Changing a minibinder against a Rhodococcus STAS domain-containing protein

The target, a STAS domain-containing protein from an unclassified Rhodococcus: MTSHTPSTDQLPISFTIDAPVTGSPTLTVHGDVDLVTAFEFETALRHRLAVSALVLDLGGVEFFSSAGVTAIENALAESPHAIDSVIAPSMRVRRTLGVLELDRLVPITVGE

The starting minibinder, 93 residues long: RAFEISDAMIERIARAFEELGVELDDPDDDARLMADIFGLPRREAYELQAELAREMIEELRDPRARSREERRRIILRYIYRMRDLARELLRRA

Modelled complex:
């Protein structure tokens, strides 16, 4: 991964949270969700879902695998709140989510 | 503890590969999709993962692999090779 500045260390995955005036906060994921990063992804989901429902935005994700699907399912199974929708603008990501049938558990949208 | 693909997810992946093998027209695209689904670290292992997926696809296209049992055996062999590779790569990280 290429850093924007030499003085900034980067994790392979990061998160942004945005709370709108009305509705559920949006958790935006940046980076790849694979076997290395999935545990941190799951942890972030559990932390947020303990507090409220959320919209999960995968717009910053180029690579999302079965490990990510497992992370979502694990977080939902243990949390009192739900994911209202998953925003997945990338066709590559949507193919993986559809093949693994995540769309049976949560709505998947292309965003806006 | 490193994140591991559960037996339940292995079965879901195997079913997905079985269904893809029936409907796929483009082996290179299929191999990339299968590599995406399994999800080894993208930068380190993706090309090897895609190469192994293409090998599996070629075996599935062999006329001798007509039965569901034979196709599933081929698919499971690939998945277990990928799991072994994942364990090796995660141990080194």
């Amino acid at each position: 991964m290429t850093s924007h500045t030499p003085s900034t260390d980067q994790l392979p995955i990061s998160f942004t949270i945005d709370a709108p005036v009305t509705g559920s906060p949006t958790l935006t994921v940046h980076g790849d969700v694979d076997l290395v990063t999935a545990f941190e992804f799951e942890t972030a989901l559990r932390h947020r879902l303990a507090v409220s429902a959320l919209v999960l935005d995968l717009g910053g994700v180029e690579f999302f695998s079965s490990a990510g699907v497992t992370a979502i399912e694990n977080a939902l199974a243990e949390s009192p709140h739900a994911i209202d929708s998953v925003i997945a603008p990338s066709m590559r990501v949507r193919r993986t989510l559809g093949v693994l049938e995540l769309d049976r558990l949560v709505p998947i949208t292309v965003g806006e | 503890r490193a994140f591991e693909i559960s037996d339940a997810m292995i079965e879901r992946i195997a079913r997905a590969f079985e269904e893809l093998g029936v409907e796929l027209d483009d082996p290179d695209d299929d191999a990339r999709l299968m590599a995406d689904i399994f999800g080894l670290p993208r930068r380190e292992a993706y090309e090897l993962q895609a190469e192994l997926a293409r090998e599996m696809i070629e075996e599935l296209r062999d006329p001798r692999a007509r039965s569901r049992e034979e196709r599933r055996r081929i698919i499971l062999r690939y998945i277990y090779r990928m799991r072994d590779l994942a364990r090796e790569l995660l141990r080194r990280a």

The target site offers hydrophobic side chains, including Leu35, Phe63, Val99 and Leu100, alongside charged Glu73, Arg92 and Arg95. The binder meets it mainly with its N-terminal loop and first two helices. Every structure and binding outcome here is computed, not measured. Each candidate makes changes to the binder and is compared with the template, the best design so far.

With F3M/L33I/L89V in place, the binder is predicted to bind about as well as the template. In the N-terminal loop, Met3 gives up the phenylalanine's contacts with target Ala67 and Thr70 but gains a backbone hydrogen bond to target Leu35, perhaps an even trade. Binder Ile33 still lies against target Arg95, and position 89 stays off the interface.

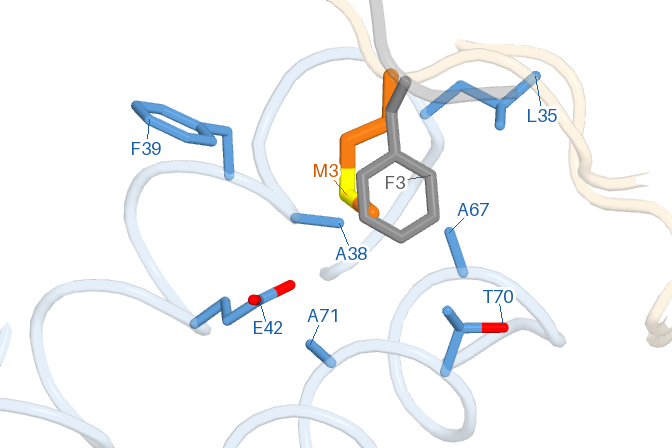
F3M near target Leu35, Ala38 and Phe39, with the old side chain gray, the new one orange and target residues blue. Dashes in these pictures mark polar contacts in a single prediction; the text goes by what most predictions agree on, which may be fewer bonds.

Against the target, the L33A/R43M/Y46I form is predicted to perform worse than the template. Binder Ala33 still reaches target Arg95, and position 43 had little contact to lose. In helix 3, however, Ile46 loses the tyrosine's contact with target Phe63, suggesting that an aromatic ring suits this spot.

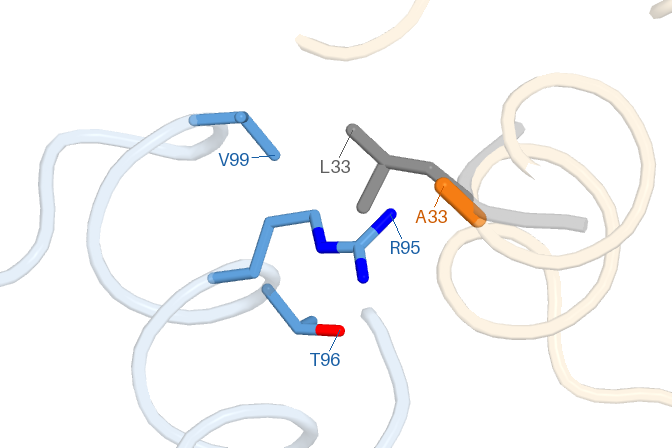
L33A with target Arg95, Thr96 and Val99.

The modelled complex with the L40H/R42N/A86W variant is about as tight as the template's. The binder's loop residues 40 and 42 make little contact before or after. Its large Trp86, in helix 4, reaches target Leu35, but its Ile13 leaves target Ser66.

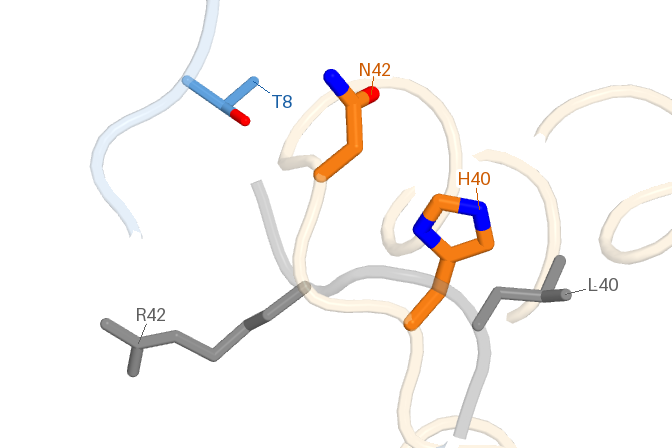
R42N and L40H, with the old binder laid onto the new pose and target Thr8 drawn.

With F3Y/L33M/R42N in place, the binder appears to match the template in predicted binding. Its Tyr3 loses target Leu35 but reaches Ala71 and hydrogen-bonds to Glu42, as the added hydroxyl allows. Binder Met33 keeps the contact with target Arg95, and Asn42 remains uninvolved.

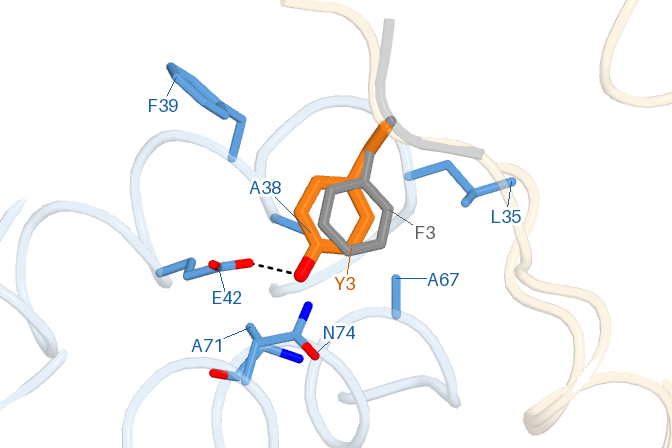
F3Y among target Leu35, Ala38, Phe39 and Glu42.

With A16L/D29E/P41H applied, predicted binding is reduced. Binder Leu16 reaches target Val99, Glu29 keeps the salt bridge to target Arg95, and His41 trades target Val36 for Phe63 and hydrogen bonds to Asp32 and Asp34. Yet in helix 1, Met9 loses target Val69 and Ile13 loses target Ser66, which may outweigh those gains.

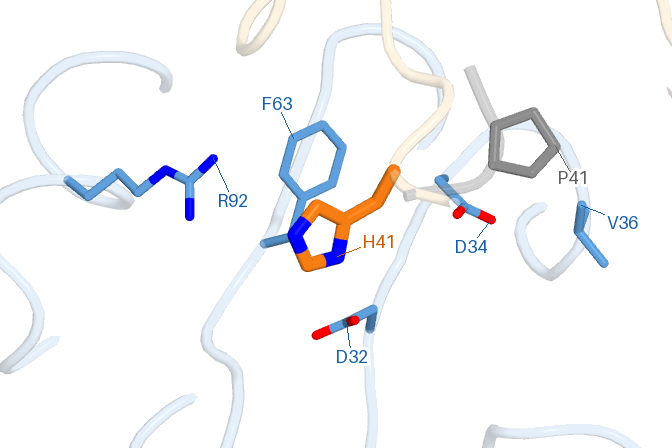
P41H with target Asp32, Asp34, Val36 and Phe63.

With A2V/F3M/A45G in place, the binder is expected to bind better, and this candidate becomes the template. Its Val2 meets target Leu35, which alanine did not, while Met3 hydrogen-bonds to that residue's backbone and rests against target Ala38, Ala67 and Thr70. Gly45 makes no contact. Elsewhere, binder Leu90 joins in on target Leu35, Leu33 reaches target Val99, and Asp30 pairs with target Arg95. Fuller hydrophobic cover of Leu35 may explain the gain, though no change is isolated.

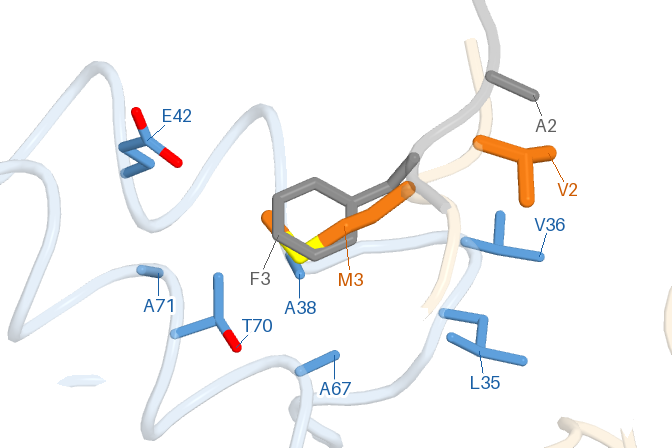
F3M and A2V near target Leu35, Val36 and Ala38.

The I5R/R12L/D36N form is predicted to perform far worse than the template, with no reliable binding mode. The changes remove the charges that paired binder Arg12 with target Glu73 and binder Asp36 with target Arg92, and put a charge where Ile5 met the target's hydrophobic Leu35. Any of these could be costly.

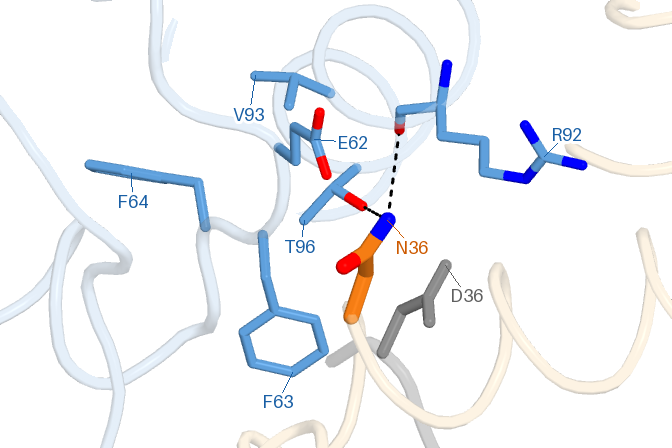
D36N with target Phe63, Arg92 and Thr96.

The complex with the M3I/A35I/P41F variant is predicted to be far weaker, and its arrangement is uncertain. A branched side chain replaces the binder's flexible Met3, while bulk is added at its Ala35, beside target Phe63, and its Pro41, against target Asp34 and Val36. Crowding is one possible cause.

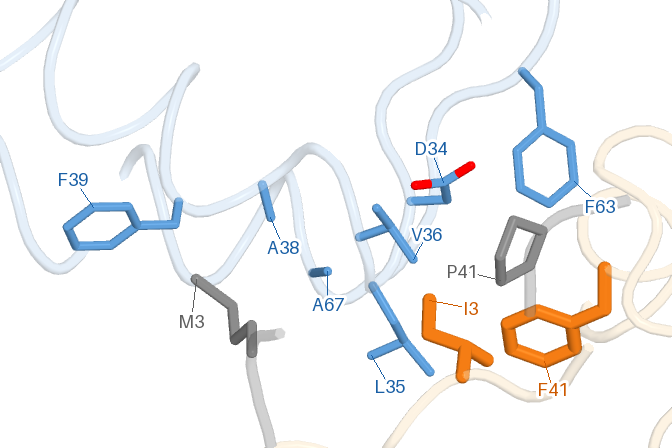
M3I and P41F, laid onto the earlier design's pose, near target Leu35, Val36 and Phe63.

With V2M/R12I/D36I in place, the binder is expected to fall far short of the template. Met2 still meets target Leu35, but Ile12 only grazes target Glu73, Ile36 keeps target Phe63 without Arg92, and the binder shifts. Hydrophobic side chains cannot replace the lost salt bridges, a likely reason for the drop.

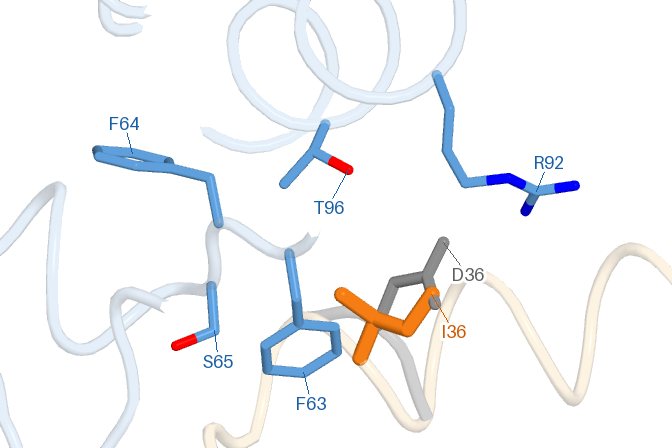
D36I with target Phe63, Phe64 and Arg92.

With I13S/F38Y/G39A applied, predicted binding is greatly reduced, and the binder finds no dependable placement. Its Ile13 and Phe38 touched the target only lightly, while its Gly39 made a backbone hydrogen bond to target Leu35. Alanine may not suit a loop shaped around glycine, and two polar additions may disturb the binder's own packing.

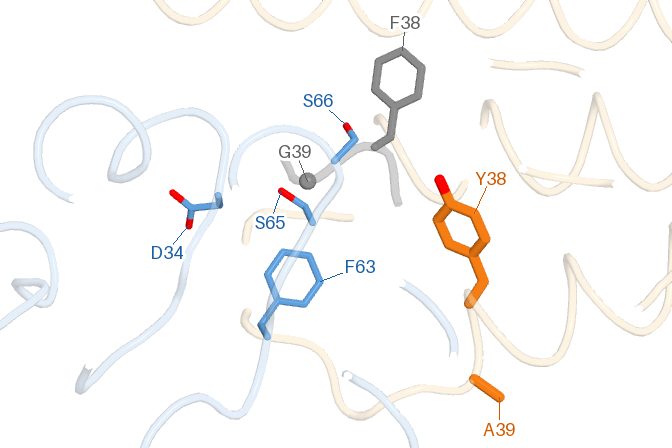
F38Y and G39A, laid onto the earlier design's pose, near target Asp34, Phe63 and Ser66.

With I5V/A16L/D36T in place, the binder is predicted to bind far worse, in no well-defined orientation. Its Val5 offers target Leu35 a shorter side chain, and Leu16 adds bulk near target Val99. Thr36 is polar but lacks the charge to pair with target Arg92, again casting suspicion on the loss of binder Asp36.

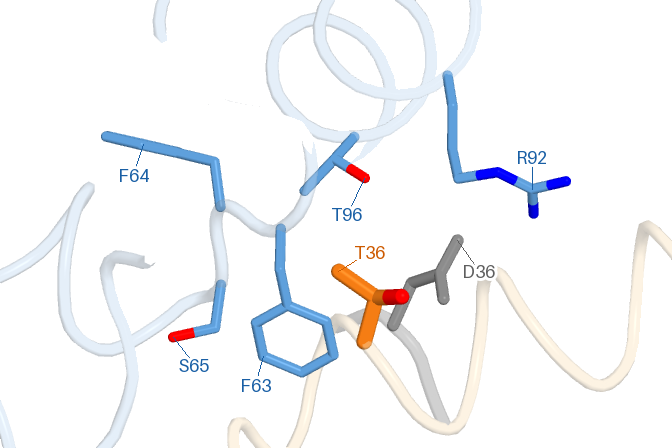
D36T with target Phe63, Ser65 and Arg92.

The A35I/Y46A/Q49G form performs worse than the template in the predictions. Binder Tyr46 lay against target Phe63 and hydrogen-bonded to target Arg92, and alanine does neither. Binder Ile35 only brushes Phe63, as its predecessor did, position 49 makes no contact, and Gly39 loses its backbone hydrogen bond.

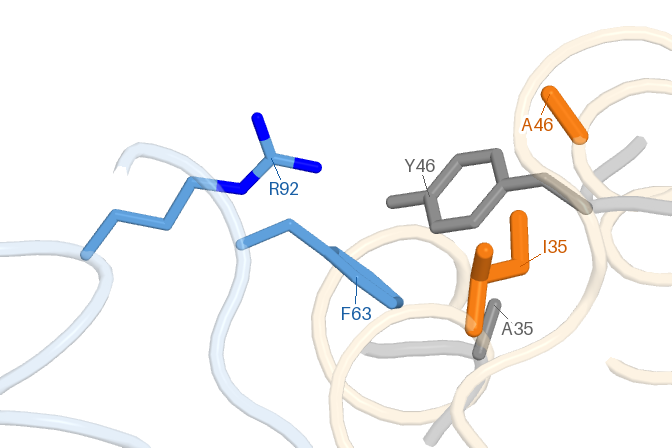
Y46A and A35I with target Phe63 and Arg92.

The modelled complex with the V2I/M34A/Y46K variant is less tight than the template's. Binder Lys46 gives up the tyrosine's contacts and brings a positive charge close to target Arg92, probably repelling it. The binder's Ile2 and Leu90 also fall away from target Leu35, while its position 34 stays off the interface.

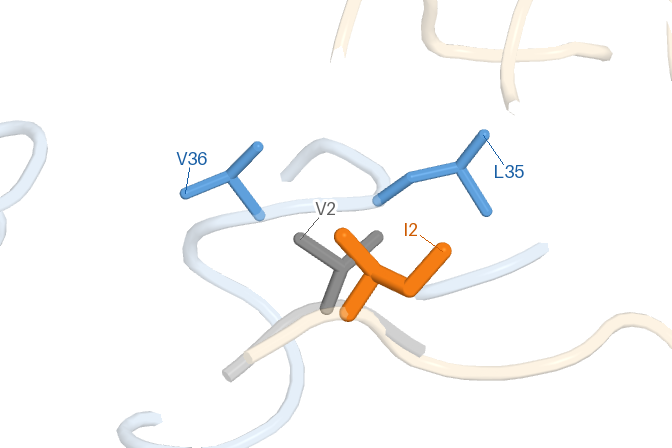
V2I with target Leu35 and Val36.

With M3F/D29Y/A86S in place, the binder is predicted to underperform the template by a wide margin, with its position unresolved. Its Tyr29 cannot form the aspartate's salt bridge with target Arg95, and Ser86 adds polarity near target Leu35. Phe3 was accommodated in the starting binder, though it may fit this template less well.

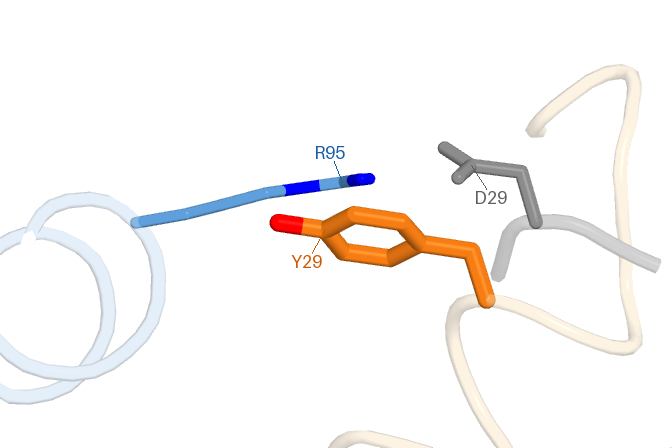
D29Y, laid onto the earlier design's pose, with target Arg95.

With D36Y/P41W/Y46I applied, computed binding falls steeply, and no trustworthy complex emerges. The binder loses both groups that engaged target Arg92, the Asp36 carboxylate and the Tyr46 hydroxyl. Large rings at its positions 36 and 41 may also crowd the surface around target Phe63.

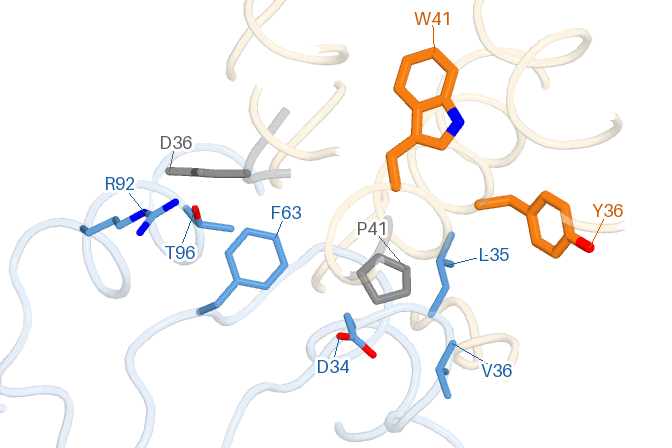
D36Y and P41W, laid onto the earlier design's pose, near target Val36, Phe63 and Arg92.

With M3R/A35I/Y46A in place, the binder is expected to bind far worse. Its Arg3 gains a salt bridge to target Glu42 but sits near target Arg46 and abandons the methionine's contacts, while Val2 leaves target Leu35. Binder Ala46 again loses the tyrosine's contacts, and Ile35 adds little. A35I and Y46A appeared together in a milder loss, which points tentatively to the arginine as an extra cost.

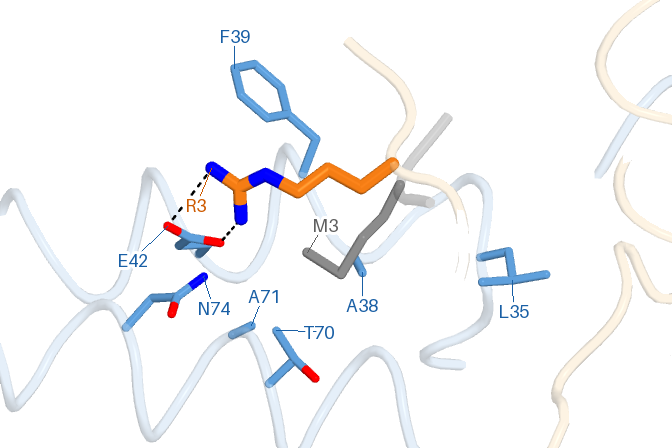
M3R with target Leu35, Phe39 and Glu42.

The M3F/M9E/Y46R form is predicted to perform worse than the template. Binder Glu9 trades hydrophobic contact with target Val69 and Leu100 for hydrogen bonds to Ser66, Ala67 and Thr70. Binder Arg46 keeps target Phe63 but loses the hydrogen bond to Arg92. The binder shifts, and although Phe3 meets target Leu35, Val2 and Ile5 leave it. The new polar contacts apparently do not repay these losses.

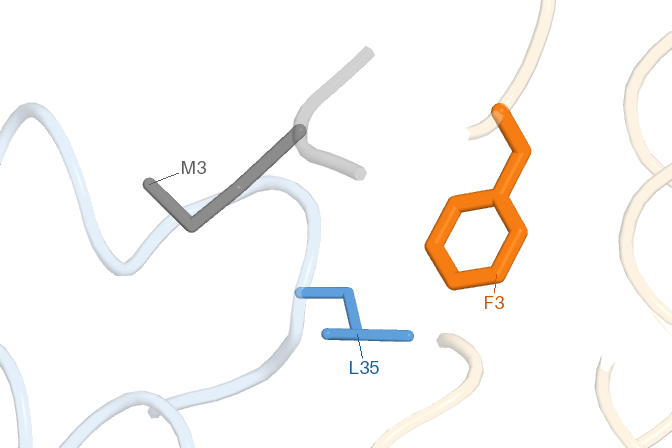
M3F, with the old binder laid onto the new pose, beside target Leu35.

The complex with the E19R/L24Q/F38V variant is predicted to be tighter, making this the new template. In helix 1, binder Glu19 sat near the like-charged target Glu101. Arg19 only grazes that residue, so relief of repulsion is a likelier explanation than a new bond. Binder Gln24 and Val38 make no steady contact, but Ala16 and Leu20 now meet target Val99, and Ile37 reaches target Thr96. The gain, which belongs to the changes as a set, comes despite losing the binder's Asp30 salt bridge and Gly39 hydrogen bond.

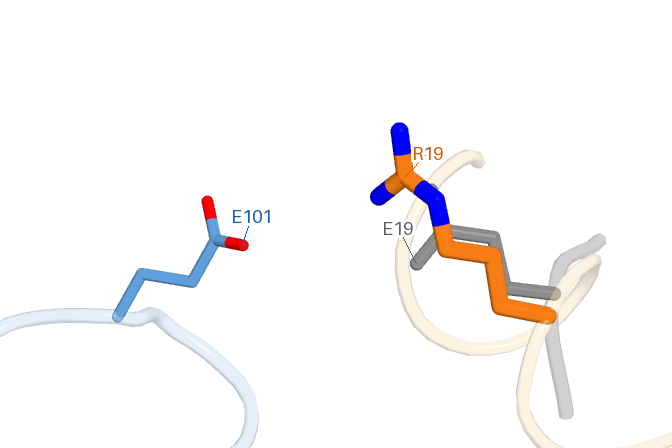
E19R with target Glu101.

With R15A/D29E/L33I in place, the binder appears to underperform the template in predicted binding. Its position 15 makes no contact, and Glu29 keeps the salt bridge to target Arg95. However, Ile33 loses the leucine's contact with target Val99, and Leu90 leaves target Leu35. Thinner hydrophobic cover is a plausible cause.

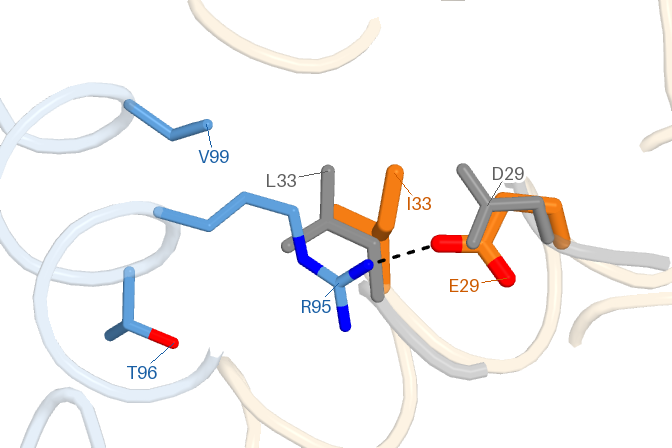
L33I and D29E with target Arg95, Thr96 and Val99.

The best design carries A2V/F3M/E19R/L24Q/F38V/A45G and is predicted to bind far better than the starting binder, with a confidently modelled interface.

Its sequence: RVMEISDAMIERIARAFERLGVEQDDPDDDARLMADIVGLPRREGYELQAELAREMIEELRDPRARSREERRRIILRYIYRMRDLARELLRRA

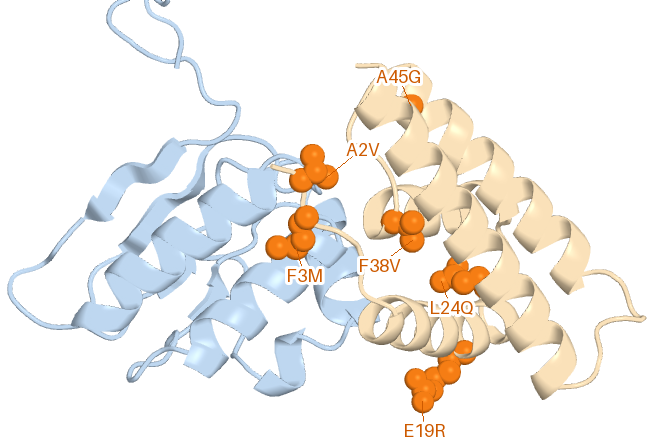
The whole final complex, with the target pale blue, the binder pale orange and side chains that differ from the start as orange spheres.

The predictions favor hydrophobic cover in two places. The binder's Val2, Met3, Ile5 and Leu90 gather around target Leu35. Its Met9, Ala16, Leu20, Leu33 and Ile37 cover the surface around target Val99 and Leu100, and Ile37, never varied here, also hydrogen-bonds through its backbone to target Ser66.

Around these patches, the predictions favor complementary charges: binder Arg12 for target Glu73, Asp29 for target Arg95 and Asp36 for target Arg92, with no acidic side chain at binder position 19 facing target Glu101. They also favor tyrosine at binder position 46, against target Phe63. Every candidate replacing Arg12 or Asp36 fares far worse in the models, and every one replacing Asp29, Pro41 or Tyr46 loses ground, although other changes always came along.

The predictions argue against removing those charges, placing like charges together, putting bulky rings at binder position 41, and trading hydrophobic contact at binder positions 3, 5 or 9 for charged groups, even when these form new polar bonds.